# Mutations in a minibinder against the methyltransferase RsmD

The target was 16S rRNA (guanine(966)-N(2))-methyltransferase RsmD from Acholeplasmataceae.

Target sequence: MRIITGKHKSRVLKTLKGPNTRPMMDRMKESVFNTIDSYIEGANVLDLFGGSGALSLEAISRGAKHSSISEINYEAYKVILENVQTLKEENNVTIYKMSYQKLLQVIKENEFKFDLVFVDPPYKLEVANLIIEELIKSGNLNDEAIIVSHYYKGTYPVLTQENLEVLKHNVMGTSEYIIYKYINQ

Starting binder sequence: SKAKMLRHLIDLLVELIEEYRKAPASDKAEYREEIESLRADIRELARELAEETGGNGSIFFLLV

All structures and effects on binding described here were computed predictions, not laboratory measurements.

## Trial 1: H to F at position 8, L to N at position 9, E to P at position 15

In the starting design, the first incumbent, binder H8 hydrogen-bonded to the backbone of target K153, binder L9 rested against target Y123 and Y152, and binder E15 formed a salt bridge with K153. The three mutations greatly reduced predicted binding and were discarded. The variant could not be placed reliably. Proline may have disrupted the first helix, and asparagine may have suited the tyrosines poorly, but neither was tested alone.

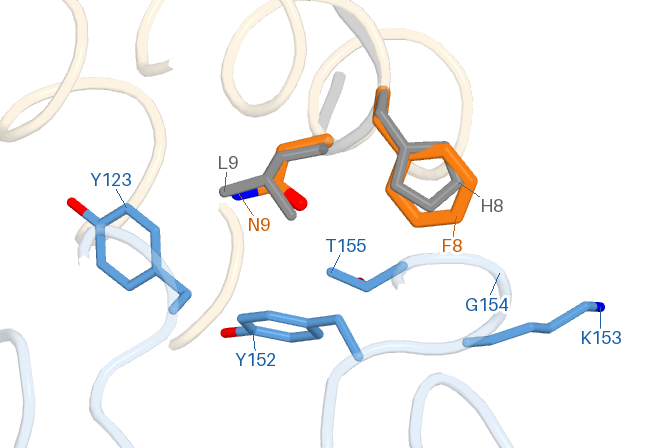
H to F at position 8 and L to N at position 9, overlaid on the incumbent near target Y123, Y152 and K153 (old side chains gray, new orange, target blue). Each close-up shows one of several predicted models, with close polar atoms joined by dashes; the text goes by what most predictions agree on, which may be fewer bonds.

## Trial 2: E to I at position 30, A to W at position 40, D to I at position 41

Binder E30 paired with target R27, binder A40 touched target P19, and binder D41 hydrogen-bonded with target N20, Y123 and Y152. Set against the incumbent, the variant was a weaker predicted binder and was dropped. Its placement was uncertain, although losing the aspartate's hydrogen bonds was a plausible cost.

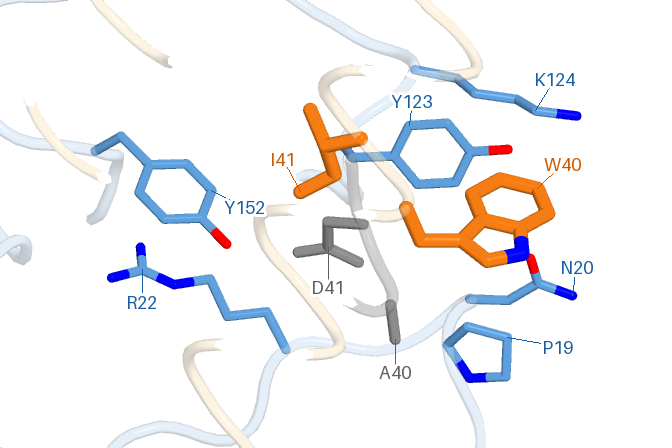
D to I at position 41 and A to W at position 40, with target P19, N20, Y123 and Y152.

## Trial 3: E to F at position 30

This mutation removed binder E30's salt bridge to target R27. Binding was expected to stay about level with the incumbent, which was retained. The phenylalanine lay against R27, perhaps offsetting the loss of the charge pair and of contacts elsewhere with target N20, Y123 and T174.

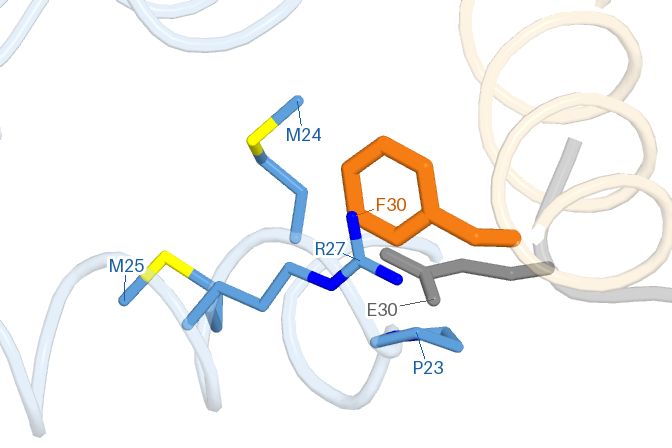
E to F at position 30, with target M25 and R27.

## Trial 4: M to Q at position 5

Binder M5, in the first helix, leaned against target E126. After mutation to glutamine, the binder was predicted to hold the target more tightly, and it became the incumbent. Q5 touched target Y123 and hydrogen-bonded to target E126 and the K124 backbone. An amide probably suited these polar partners better than methionine. Binder H8 and E34 also gained hydrogen bonds to target Y123 and T174, respectively, while binder D41 and L45 lost theirs to Y123.

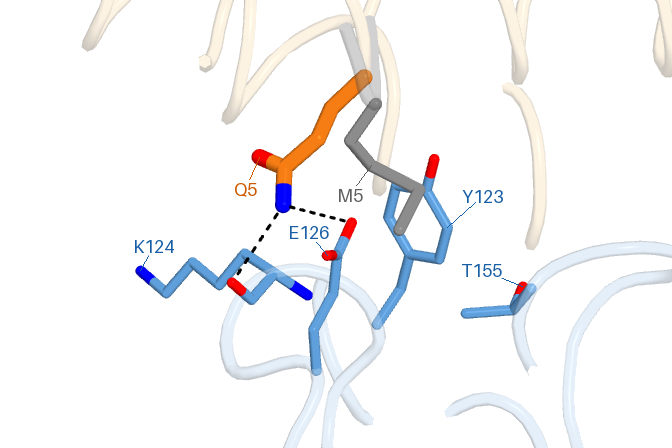
M to Q at position 5, with target Y123, K124 and E126.

## Trial 5: S to F at position 37

Binder S37, in the second helix, contacted target R22. Predicted binding after the mutation was reduced, so serine stayed. The ring reached target P23 as well as R22, but binder Q5 lost its hydrogen bond to target K124, and binder H8 its bond to target Y123. In this background, the added bulk may have shifted the binder at a cost that the new contacts did not repay.

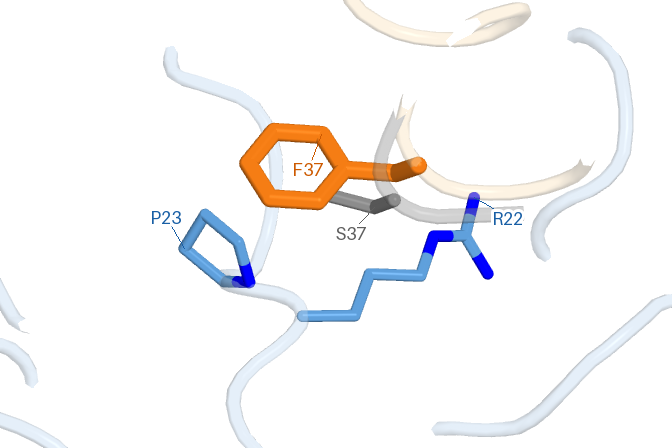
S to F at position 37, with target R22 and P23.

## Trial 6: Q to F at position 5, L to I at position 16, E to D at positions 30 and 48

Binder Q5 engaged target Y123, K124 and E126, and binder L16 touched target T174. Binder E30 met target M25, D26 and R27, and binder E48 paired with target K124. Placed in the incumbent, the mutations shifted modelled binding unfavorably and were not kept. Binder I16 and D48 preserved their contacts, but F5 retained only Y123, and the shorter D30 had no stable partner. Lost polar contacts at positions 5 and 30 probably contributed.

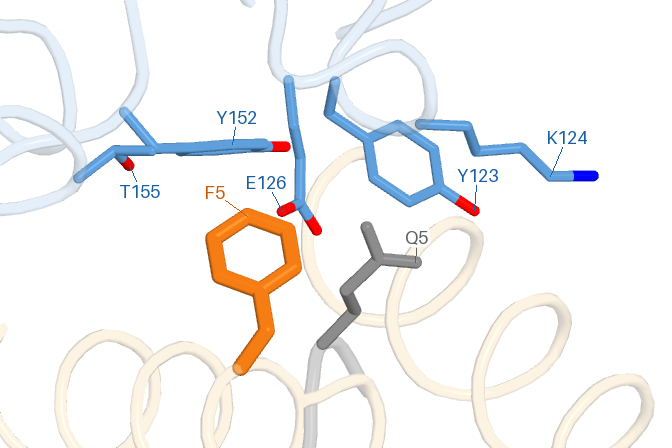
Q to F at position 5, with target Y123, K124 and E126.

## Trial 7: H to Q at position 8

Binder H8 lay against target Y123 and hydrogen-bonded to both that residue and the target K153 backbone. Glutamine alone sharply reduced predicted binding and was rejected. No dependable bound arrangement emerged. Histidine's combination of a flat ring and hydrogen bonding may have mattered, since neither glutamine nor the phenylalanine of trial 1 offered both.

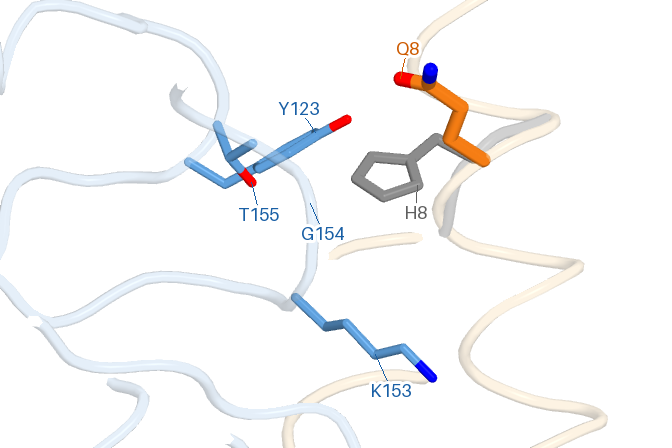
H to Q at position 8, overlaid on the incumbent near target Y123 and K153.

## Trial 8: E to Q at position 19

Binder E19 only grazed target G173. Compared with the incumbent, the glutamine variant was a stronger predicted binder and replaced it. Q19 settled against G173, although binder E30 lost a hydrogen bond to the target R27 backbone. A neutral amide was probably easier to bring against this loop than a charged carboxylate.

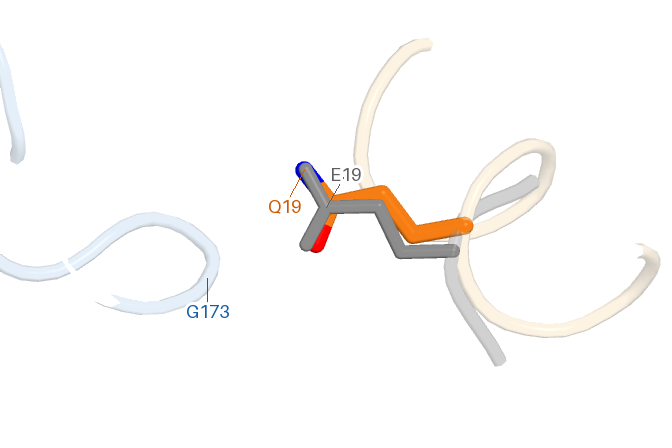
E to Q at position 19, with target G173.

## Trial 9: L to I at positions 9 and 12, L to M at position 38, E to D at position 44

Binder L9, L12 and L38 all touched target Y152. L9 also met target Y123, L12 met target K153 and T174, and binder E44 contacted target P19. With these mutations, binding was expected to fall far below that of the incumbent, which stood. The model found no reliable docking. Although chemically conservative, the mutations may have spoiled the fit around Y152, and β-branched isoleucine also favors helices less than leucine.

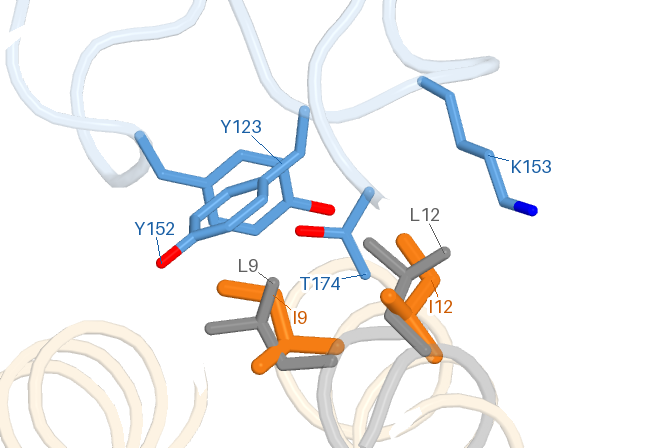
L to I at positions 9 and 12, with target Y123, Y152, K153 and T174.

## Trial 10: A to P at position 29, S to F at position 37, N to G at position 56

Binder S37 touched target R22, whereas binder A29 and N56 had no persistent target contact. After these mutations, the binder was predicted to grip the target more tightly, and all three were carried forward. Binder F37 spread across target T21, R22, P23 and M25, while binder P29 and G56 stayed off the interface.

Unlike in trial 5, phenylalanine cost no hydrogen bonds elsewhere. The accompanying mutations or the earlier gain of binder Q19 may have helped accommodate it, but their contributions were not separated.

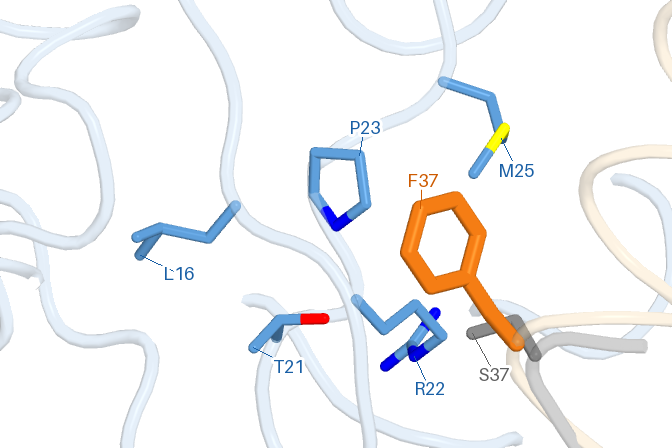
S to F at position 37, with target T21, R22, P23 and M25.

## Trial 11: K to N at position 22

Binder K22 made no lasting contact with the target. Predicted binding after the mutation was essentially unchanged, and lysine was retained. Asparagine likewise found no partner, and the lost contact between binder Y31 and target R27 apparently mattered little.

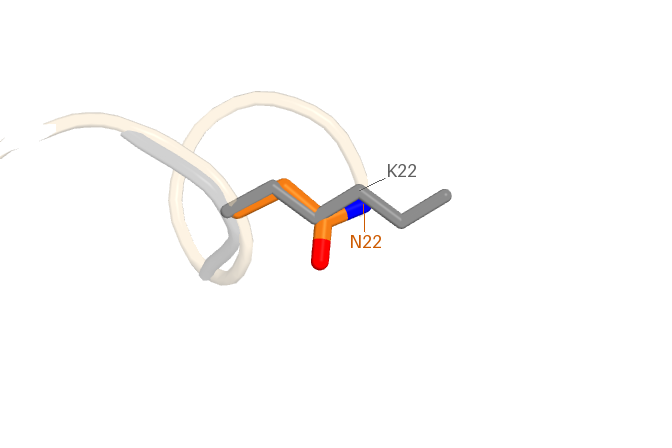
K to N at position 22, with no target residue near enough to draw.

## Trial 12: V to Q at position 64

The binder's C-terminal V64 had no regular partner on the target. Placed in the incumbent, glutamine left computed binding about where it was and was not adopted. It too remained unengaged, which probably explained the result.

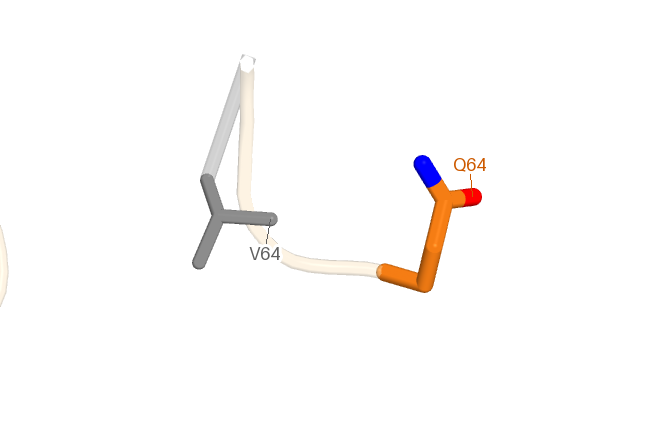
V to Q at position 64, with the incumbent overlaid on the variant and no target residue nearby.

## Trial 13: K to L at position 2, D to A at position 11, D to E at position 27, R to M at position 39

None of the replaced binder residues consistently touched the target. Together, the mutations boosted predicted binding, giving a new incumbent. Of the new residues, only L2 reached the target, at K124. Binder Q5 also gained packing against K124, and target M25 gained contact with binder E33 while losing it with binder F37. Leucine may have helped by covering the hydrocarbon stem of K124 and removing a nearby like charge, but its effect was not isolated.

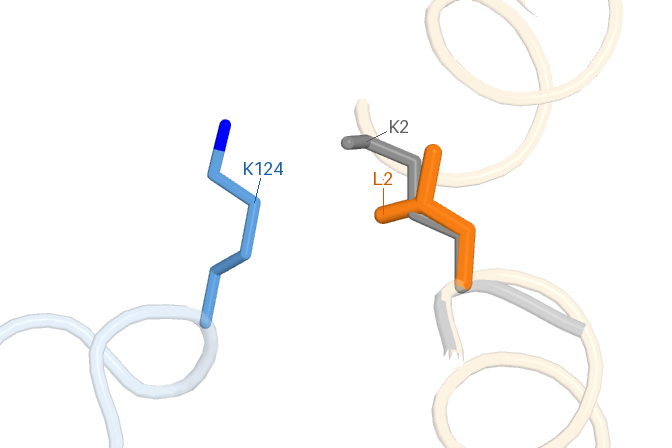
K to L at position 2, with target K124.

## Trial 14: L to V at position 12, E to Q at position 30, E to Y at position 34

Binder L12 touched target Y152, K153 and T174. Binder E30 and E34 both contacted target M25 and formed salt bridges with target R27, and E34 hydrogen-bonded to T174. Against the incumbent, the variant was a much weaker predicted binder and was discarded. Its contacts could not be assigned. Removing both acidic partners of R27 while shortening residue 12 plausibly undermined the interface.

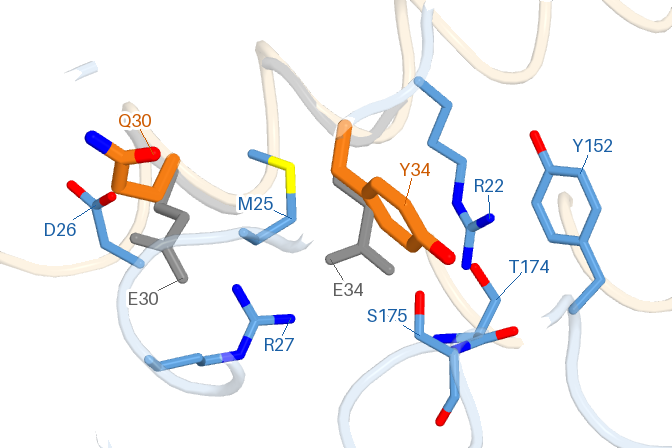
E to Y at position 34 and E to Q at position 30, overlaid on the incumbent near target M25, R27 and T174.

## Trial 15: E to L at position 34, F to W at position 37, E to R at position 48

Binder E34 engaged target M25, R27 and T174, binder F37 covered target T21 to P23, and binder E48 paired with target K124. With these mutations, binding was expected to drop steeply, and the incumbent remained. No trustworthy complex was obtained. Possible causes included lost polar bonds at position 34, crowding by tryptophan, and repulsion between arginine and K124.

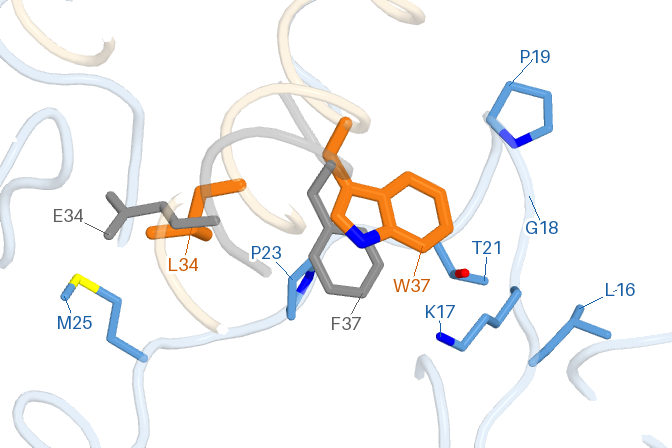
F to W at position 37 and E to L at position 34, with target T21, P23 and M25.

## The retained mutations

The best design came from trial 13 and included the mutations of trials 4, 8 and 10. Its interface was modelled with confidence, and its predicted binding far exceeded that of the starting design.

Final binder sequence: SLAKQLRHLIALLVELIEQYRKAPASEKPEYREEIEFLMADIRELARELAEETGGGGSIFFLLV

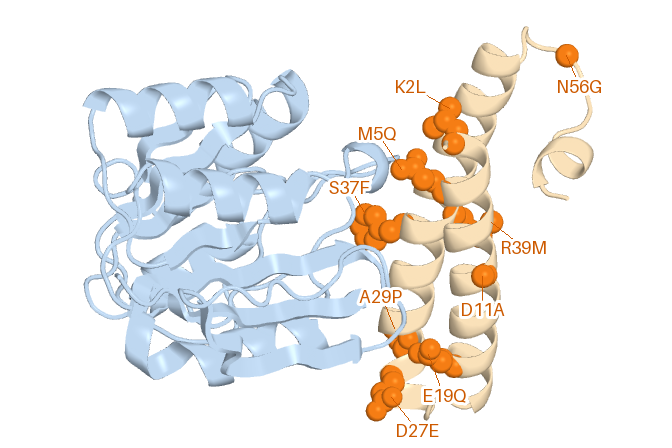
The final complex, with the target pale blue, the binder pale orange and mutated side chains as orange spheres.

On the binder's first helix, the predictions favored glutamine at position 5 for hydrogen bonds to target K124 and E126, histidine at 8 between target Y123 and K153, and a neutral amide at 19 against target G173. Single mutations supported each choice.

Combined mutations gave less direct support for binder leucines 9, 12 and 38 and aspartate 41 around target Y152, glutamate 34 facing target R27 and T174, and glutamate 48 and leucine 2 beside target K124. Phenylalanine at binder position 37 was favored only in a suitable background. Position 30 accepted either glutamate or phenylalanine against R27 in the starting design, and positions 22 and 64 were indifferent to the mutations tried.

The predictions disfavored replacing binder H8, as well as combinations that put proline in the middle of the first helix, exchanged interface leucines for β-branched or polar residues, or stripped the acidic partners from target R27 and K124.